The binder covered a patch of short helices, strands and loops on the metal binding domain of Ada from Bacteroidota, a surface that mixed glycines, cysteines and hydrophobic side chains with many lysines and arginines.

Target sequence: MIKHADIGSPSFTTSRKLKQMIDDQWVKYGGNAKLKIYGTLQCASGKRMKAMNRVFFSSEQEAVAHGFRPCGHCMRDAYLKWKTRKEIIPKP

Starting antibody Fv: VH: DVQLVESGGGLVQPGGSRKLSCAASGFTFSSSEMHWVRQAPEMGLEWVAYITGAEGKAYYGDTVKGRFTISRDNPKNTLFLQMTSLRSEDTAMYYCARMYRGGDGSAYAMDYWGQGTSVTVSS VL: NIMLTQSPSSLAVSAGERVTMSCKSTQSSPDWWTEKPLLAWYQQKPGQSPKLLIYWASTRYSGVPDRFTGSGSGTDFTLTINSVQPEDLAVYYCHQRDADITFGGGTKLEIK

All structures were predicted, and each effect came from comparing those predictions, with nothing measured. Numbering runs sequentially along each chain, without an antibody scheme. Binder residues are labelled heavy-chain or light-chain, and all others belong to the target. Each variant was built on the best design so far, called the template.

The first variant combined heavy-chain Y50H with light-chain D100W. The tyrosine had grazed G72 and R76, while the aspartate had hydrogen-bonded to Y79 and formed a salt bridge with K83. Once both mutations were in the sequence, predicted affinity was far lower. No reliable pose emerged, but losing the charge pair may have contributed.

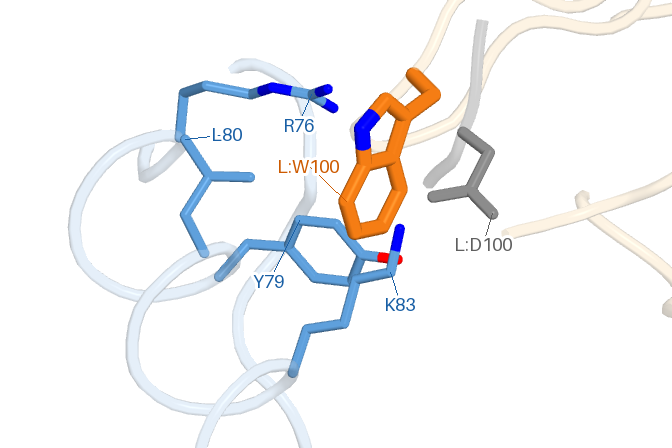
Light-chain D100W, overlaid on the template's pose near Y79 and K83, with the old side chain gray, the new orange and target residues blue. Throughout, dashed lines are the polar contacts of just the one model drawn; some don't hold up in repeat predictions, and the text doesn't count them.

Heavy-chain G105N came with light-chain D98E/A99H. The glycine had brushed K47, the aspartate had paired with R69 and contacted G72 and R76, and the alanine had met R76 and Y79. In the template, these mutations seemed inconsequential for predicted binding and were not kept. Glutamate preserved the salt bridge and histidine added a hydrogen bond to R69, gains perhaps offset by light-chain D100 losing its bond to Y79.

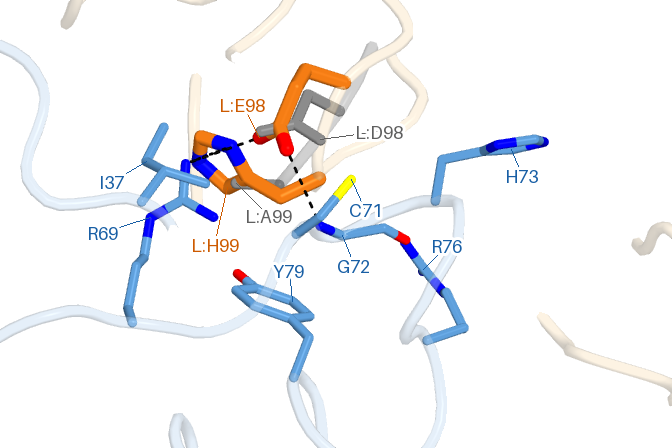
Light-chain D98E/A99H beside R69, G72, R76 and Y79.

Light-chain W32F/W33M/A99L changed that alanine and two CDR-L1 tryptophans. The first tryptophan had occupied a pocket including I37, Y38, G39, C43, M49 and C71; the second had lain against A44, K47, M49 and R54. When we introduced the set, modelled binding held about steady, and the template stayed. Phenylalanine retained most pocket contacts, suggesting that a smaller ring sufficed, while methionine met C43 and A44 and leucine reached R69.

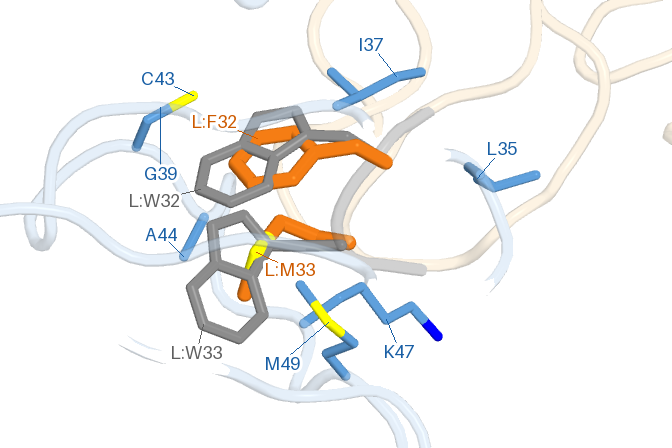
Light-chain W32F/W33M among I37, C43, A44 and M49.

Light-chain D31Q/T34Y/E35T replaced two neighbours of K47 and a glutamate that had paired with K34 and hydrogen-bonded to N32 and N53. With these in place, computed affinity fell sharply. The pose was uncertain, though removing two acids that faced lysines was a plausible cost.

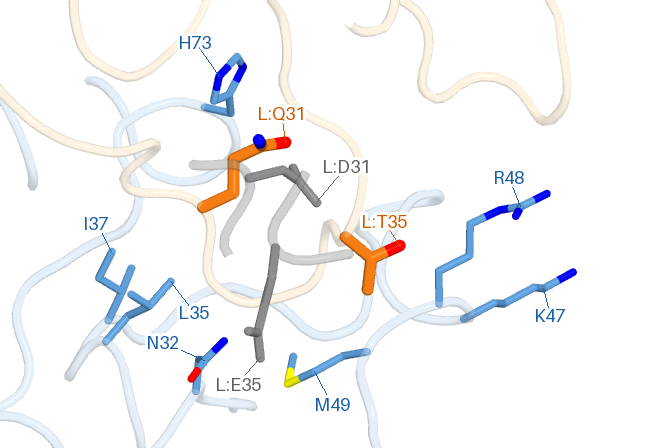
Light-chain D31Q/E35T near N32, L35 and K47.

Heavy-chain Y59M accompanied light-chain W33H. The tyrosine had rested on R76, D77 and L80, hydrogen-bonding to D77, and the tryptophan's partners included A44 and M49. The pair appeared unfavorable to predicted binding. No dependable structure resulted, but both smaller side chains may have covered less surface.

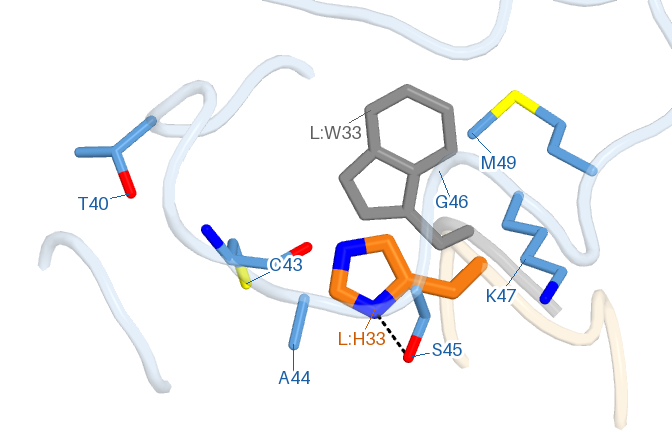
Light-chain W33H beside A44, K47 and M49.

Heavy-chain Y59F/G105Y/Y108E altered the same tyrosine, the glycine near K47, and a second tyrosine that had touched H73 and hydrogen-bonded to K47. On introducing them, we saw looser modelled binding. The contacts could not be trusted, although phenylalanine necessarily lacked a hydroxyl to offer D77.

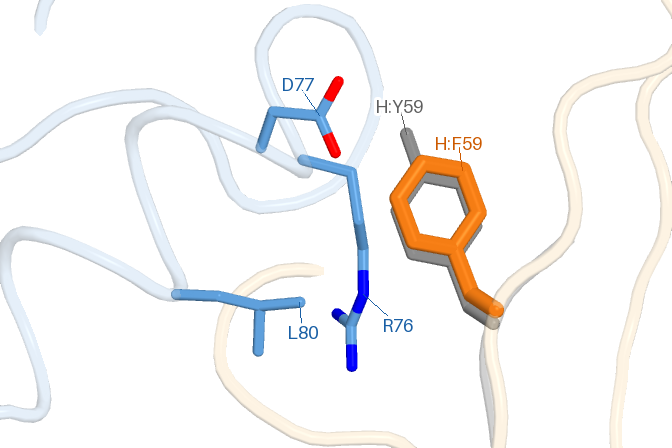
Heavy-chain Y59F with R76, D77 and L80.

Light-chain W32Q/T34Y/D98N changed the pocket tryptophan, a threonine against K47 and the aspartate paired with R69. Once these were present, expected affinity was lower. The binder had no convincing placement; a polar amide in the pocket and a missing charge beside R69 were both possible causes.

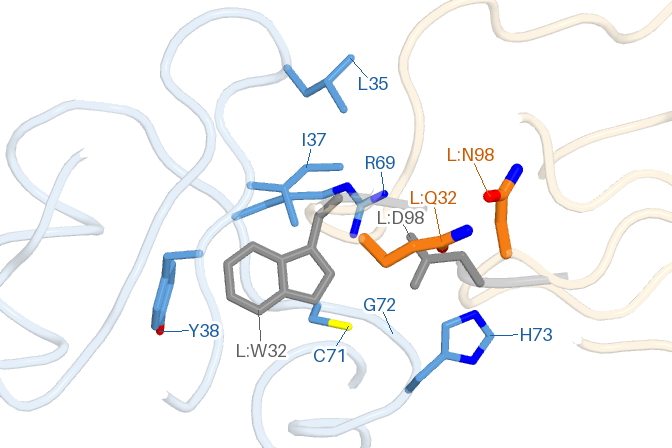
Light-chain W32Q/D98N, overlaid on the template's pose near I37, R69 and C71.

Heavy-chain Y59K/Y108G, with light-chain L38F, replaced the tyrosines on D77 and H73 and a leucine without lasting target contact. The combination seemed strongly unfavorable to predicted binding. The pose was unresolved, but two rings were gone, and extra positive charge may have suited this basic surface poorly.

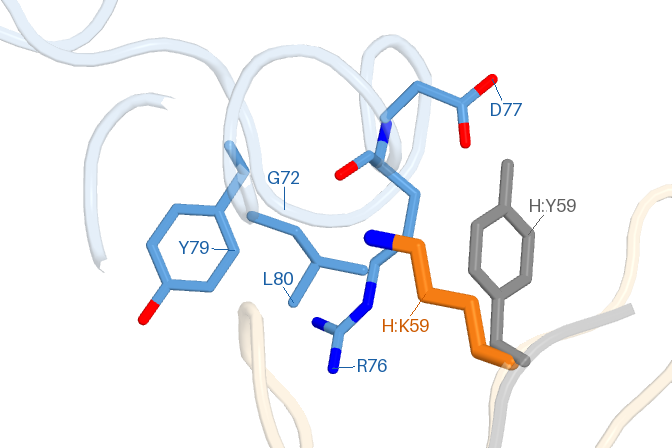
Heavy-chain Y59K, overlaid on the template's pose near R76, D77 and L80.

Light-chain W32F/W33V/D98E changed the pocket tryptophan, its neighbour on A44 and M49, and the partner of R69. When we introduced these, we saw tighter predicted binding, and this variant became the template. Phenylalanine filled the pocket and reached C74, valine lay on R48 and M49, and glutamate kept the salt bridge. The phenylalanine and glutamate had each appeared in neutral variants, which pointed to valine or the combination without isolating either.

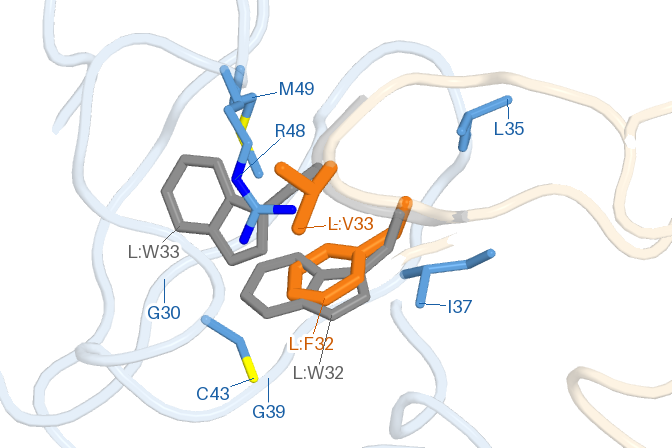
Light-chain W32F/W33V among I37, C43, R48 and M49.

Heavy-chain D104N joined light-chain D31S/A99Y. In this template the aspartates only skimmed R48 and L35, respectively, and the alanine met R76 and Y79. With all three mutations, computed affinity was much lower. Asparagine settled against R48, tyrosine bonded to R69, and light-chain D100 lost its bond to Y79. These contacts hardly explained the drop; removing two negative charges near a basic target might have.

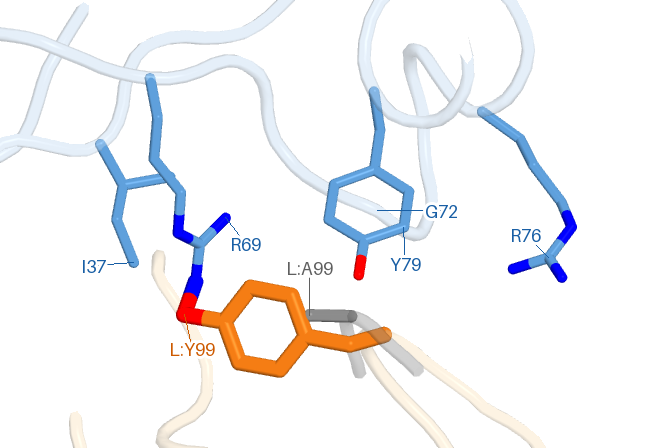
Light-chain A99Y beside R69, R76 and Y79.

Heavy-chain G105R was paired with light-chain R97T. The glycine had no persistent contact, while the old arginine had hydrogen-bonded to H73 but sat near the like-charged R76. The pair seemed favorable to modelled binding and was carried forward. Threonine bonded to H73 through side chain and backbone, and the new arginine found no stable partner. Relief of repulsion was a likely reason, though neither mutation was tested alone.

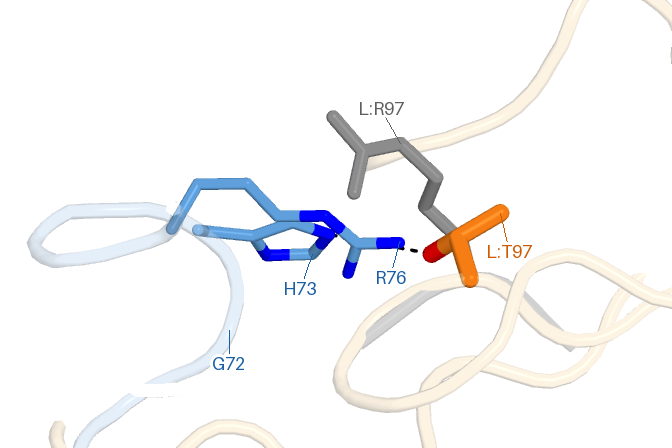
Light-chain R97T with G72, H73 and R76.

Heavy-chain K57R and light-chain D31P/F32L altered a lysine paired with D77, the aspartate skimming L35 and the pocket phenylalanine. Introducing them gave far looser predicted binding. No credible pose remained; proline may have distorted CDR-L1, or leucine underfilled the pocket.

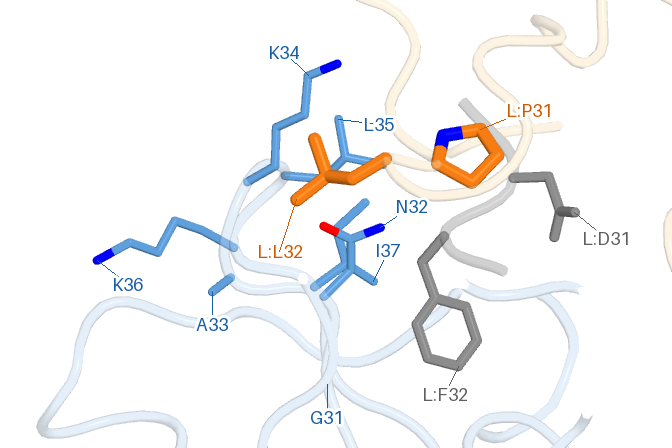
Light-chain D31P/F32L, overlaid on the template's pose near N32, L35 and I37.

Heavy-chain D104E came with light-chain F32L/E35I. The aspartate by now formed a salt bridge with R48, the phenylalanine sat in the pocket, and the glutamate held N32, K34 and N53. Once these mutations were in, expected affinity dropped steeply. The geometry was uncertain, but the lost ring and polar network were both suspects.

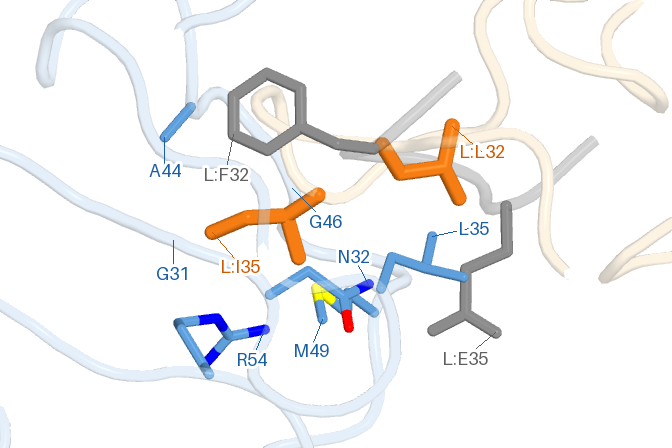
Light-chain F32L/E35I near N32, L35 and M49.

Heavy-chain Y59K and light-chain V33Q/T97M replaced the tyrosine on R76, D77 and L80, the valine on R48 and M49, and the threonine bonded to H73. They appeared highly unfavorable to computed binding. Lysine paired with D77 and glutamine bonded to the C43 backbone, but methionine scarcely reached H73. The new polar contacts apparently could not replace the tyrosine's packing and the threonine's bonds.

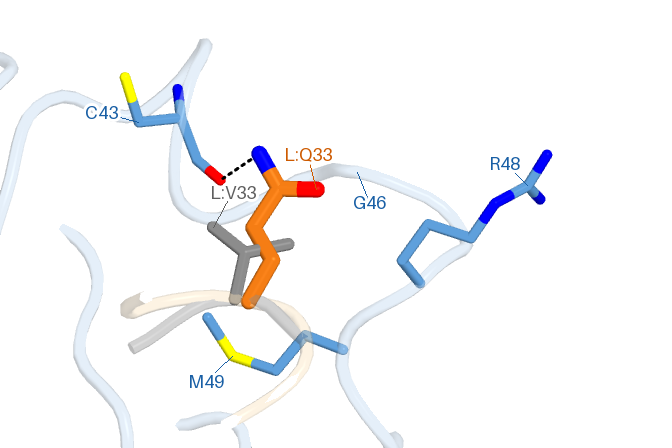
Light-chain V33Q beside C43, R48 and M49.

Light-chain Q27W/F32Y/E35N changed a glutamine grazing R69 and K86, the pocket ring, and the glutamate paired with K34. When we introduced them, modelled binding loosened. Tryptophan leaned on R69 and tyrosine kept nearly all pocket contacts, but asparagine held only N32, so losing K34 and N53 was a likely cost.

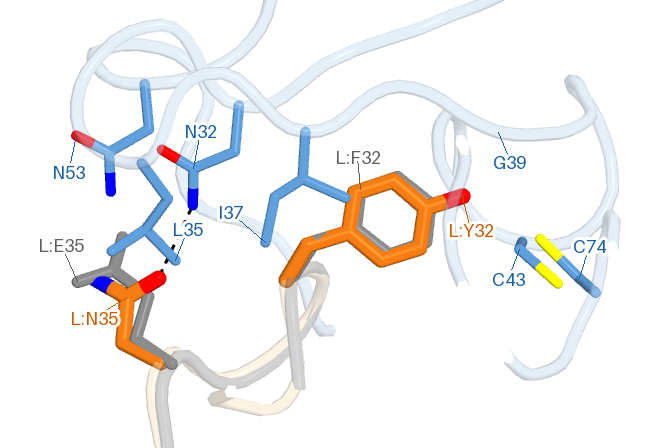
Light-chain F32Y/E35N among N32, I37, C43 and N53.

Light-chain F32L/T34V/E98G replaced the pocket ring, a threonine brushing R48, and the glutamate engaging R69, G72, H73 and R76. With these in the sequence, predicted affinity was far lower. Leucine stayed in the pocket but missed C74, while valine and glycine made no lasting contacts. The vanished glutamate network probably mattered, perhaps alongside poorer pocket filling.

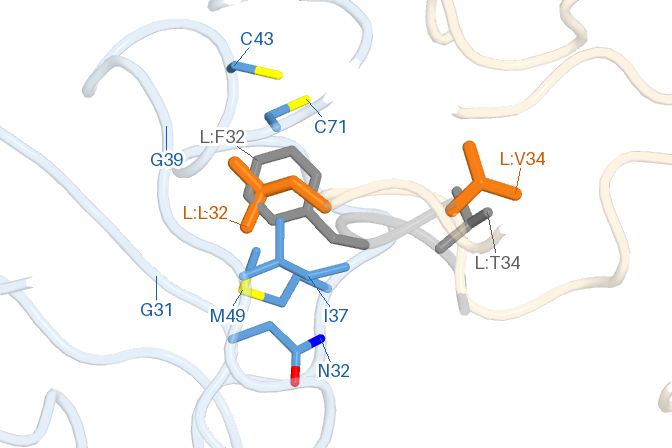
Light-chain F32L/T34V near I37, C43, M49 and C71.

Light-chain F32V/E35Y/E98N changed the pocket ring and the glutamates paired with K34 and R69. In the template, this set seemed very unfavorable to modelled binding. No trustworthy pose was found, plausibly because the anchor shrank as two salt bridges were removed.

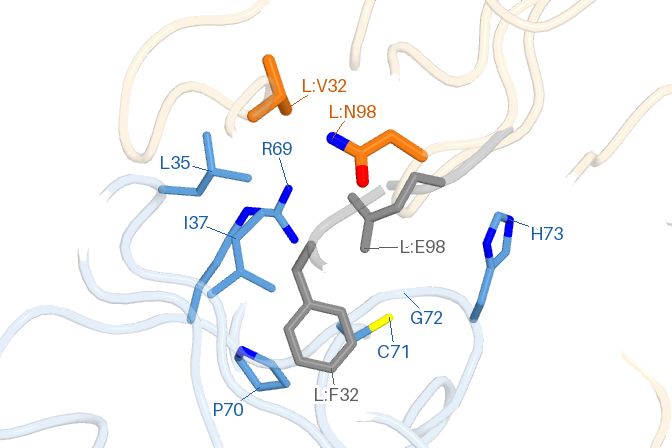
Light-chain F32V/E98N, overlaid on the template's pose near I37, R69 and C71.

Heavy-chain G102T accompanied light-chain P30T/A99V. The glycine had no regular partner, the proline lay on L35 and I37, and the alanine met R76 and Y79. On introducing these, we saw tighter predicted binding, and the variant became the template. The heavy-chain threonine grazed R48, the light-chain threonine kept L35, and valine's backbone bonded to Y79. Elsewhere, heavy-chain E33 gained a hydrogen bond to H73 and heavy-chain Y50 settled on R76, while light-chain N1 lost its bond to K83. A small shift of the whole interface may have been responsible.

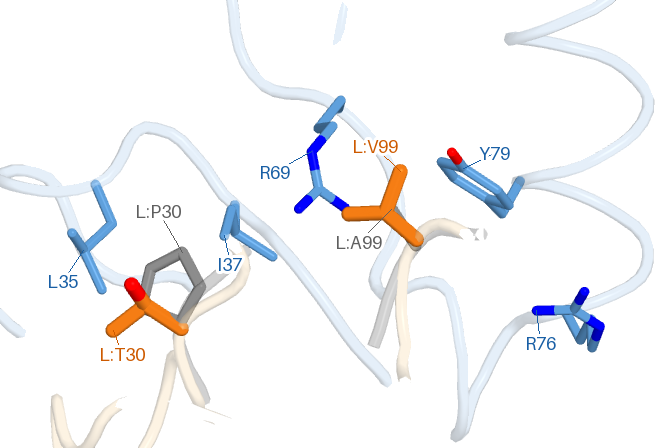
Light-chain P30T/A99V with L35, I37, R76 and Y79.

That variant was the best overall, with far better predicted binding than the start. It carried heavy-chain G102T/G105R and light-chain P30T/W32F/W33V/R97T/D98E/A99V.

Final sequence: VH: DVQLVESGGGLVQPGGSRKLSCAASGFTFSSSEMHWVRQAPEMGLEWVAYITGAEGKAYYGDTVKGRFTISRDNPKNTLFLQMTSLRSEDTAMYYCARMYRTGDRSAYAMDYWGQGTSVTVSS VL: NIMLTQSPSSLAVSAGERVTMSCKSTQSSTDFVTEKPLLAWYQQKPGQSPKLLIYWASTRYSGVPDRFTGSGSGTDFTLTINSVQPEDLAVYYCHQTEVDITFGGGTKLEIK

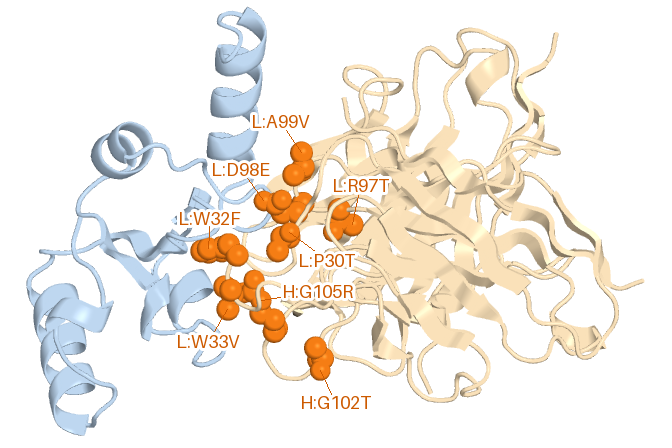
The final complex, with the target pale blue, the binder pale orange and side chains differing from the start as orange spheres.

Because mutations always came in groups, each position's preference remained an inference. The predictions favored an aromatic anchor at light-chain 32, in the pocket lined by I37, Y38, C43, M49 and C71. Phenylalanine served in the best design, whereas every variant with leucine, valine or glutamine there fared worse. Beside it, a compact valine at light-chain 33 sufficed to cover R48 and M49.

Around that anchor, the predictions favored acids facing the target's bases: light-chain E35 for K34, light-chain E98 for R69 and light-chain D100 for K83. They also favored a small, neutral hydrogen-bonding residue at light-chain 97 for H73, tyrosines at heavy-chain 59 and 108 against the R76 to L80 helix and H73, and heavy-chain K57 opposite D77. The changes to avoid, by these predictions, were removing the pocket ring or those tyrosines, neutralizing the acids, and placing positive charge beside R76.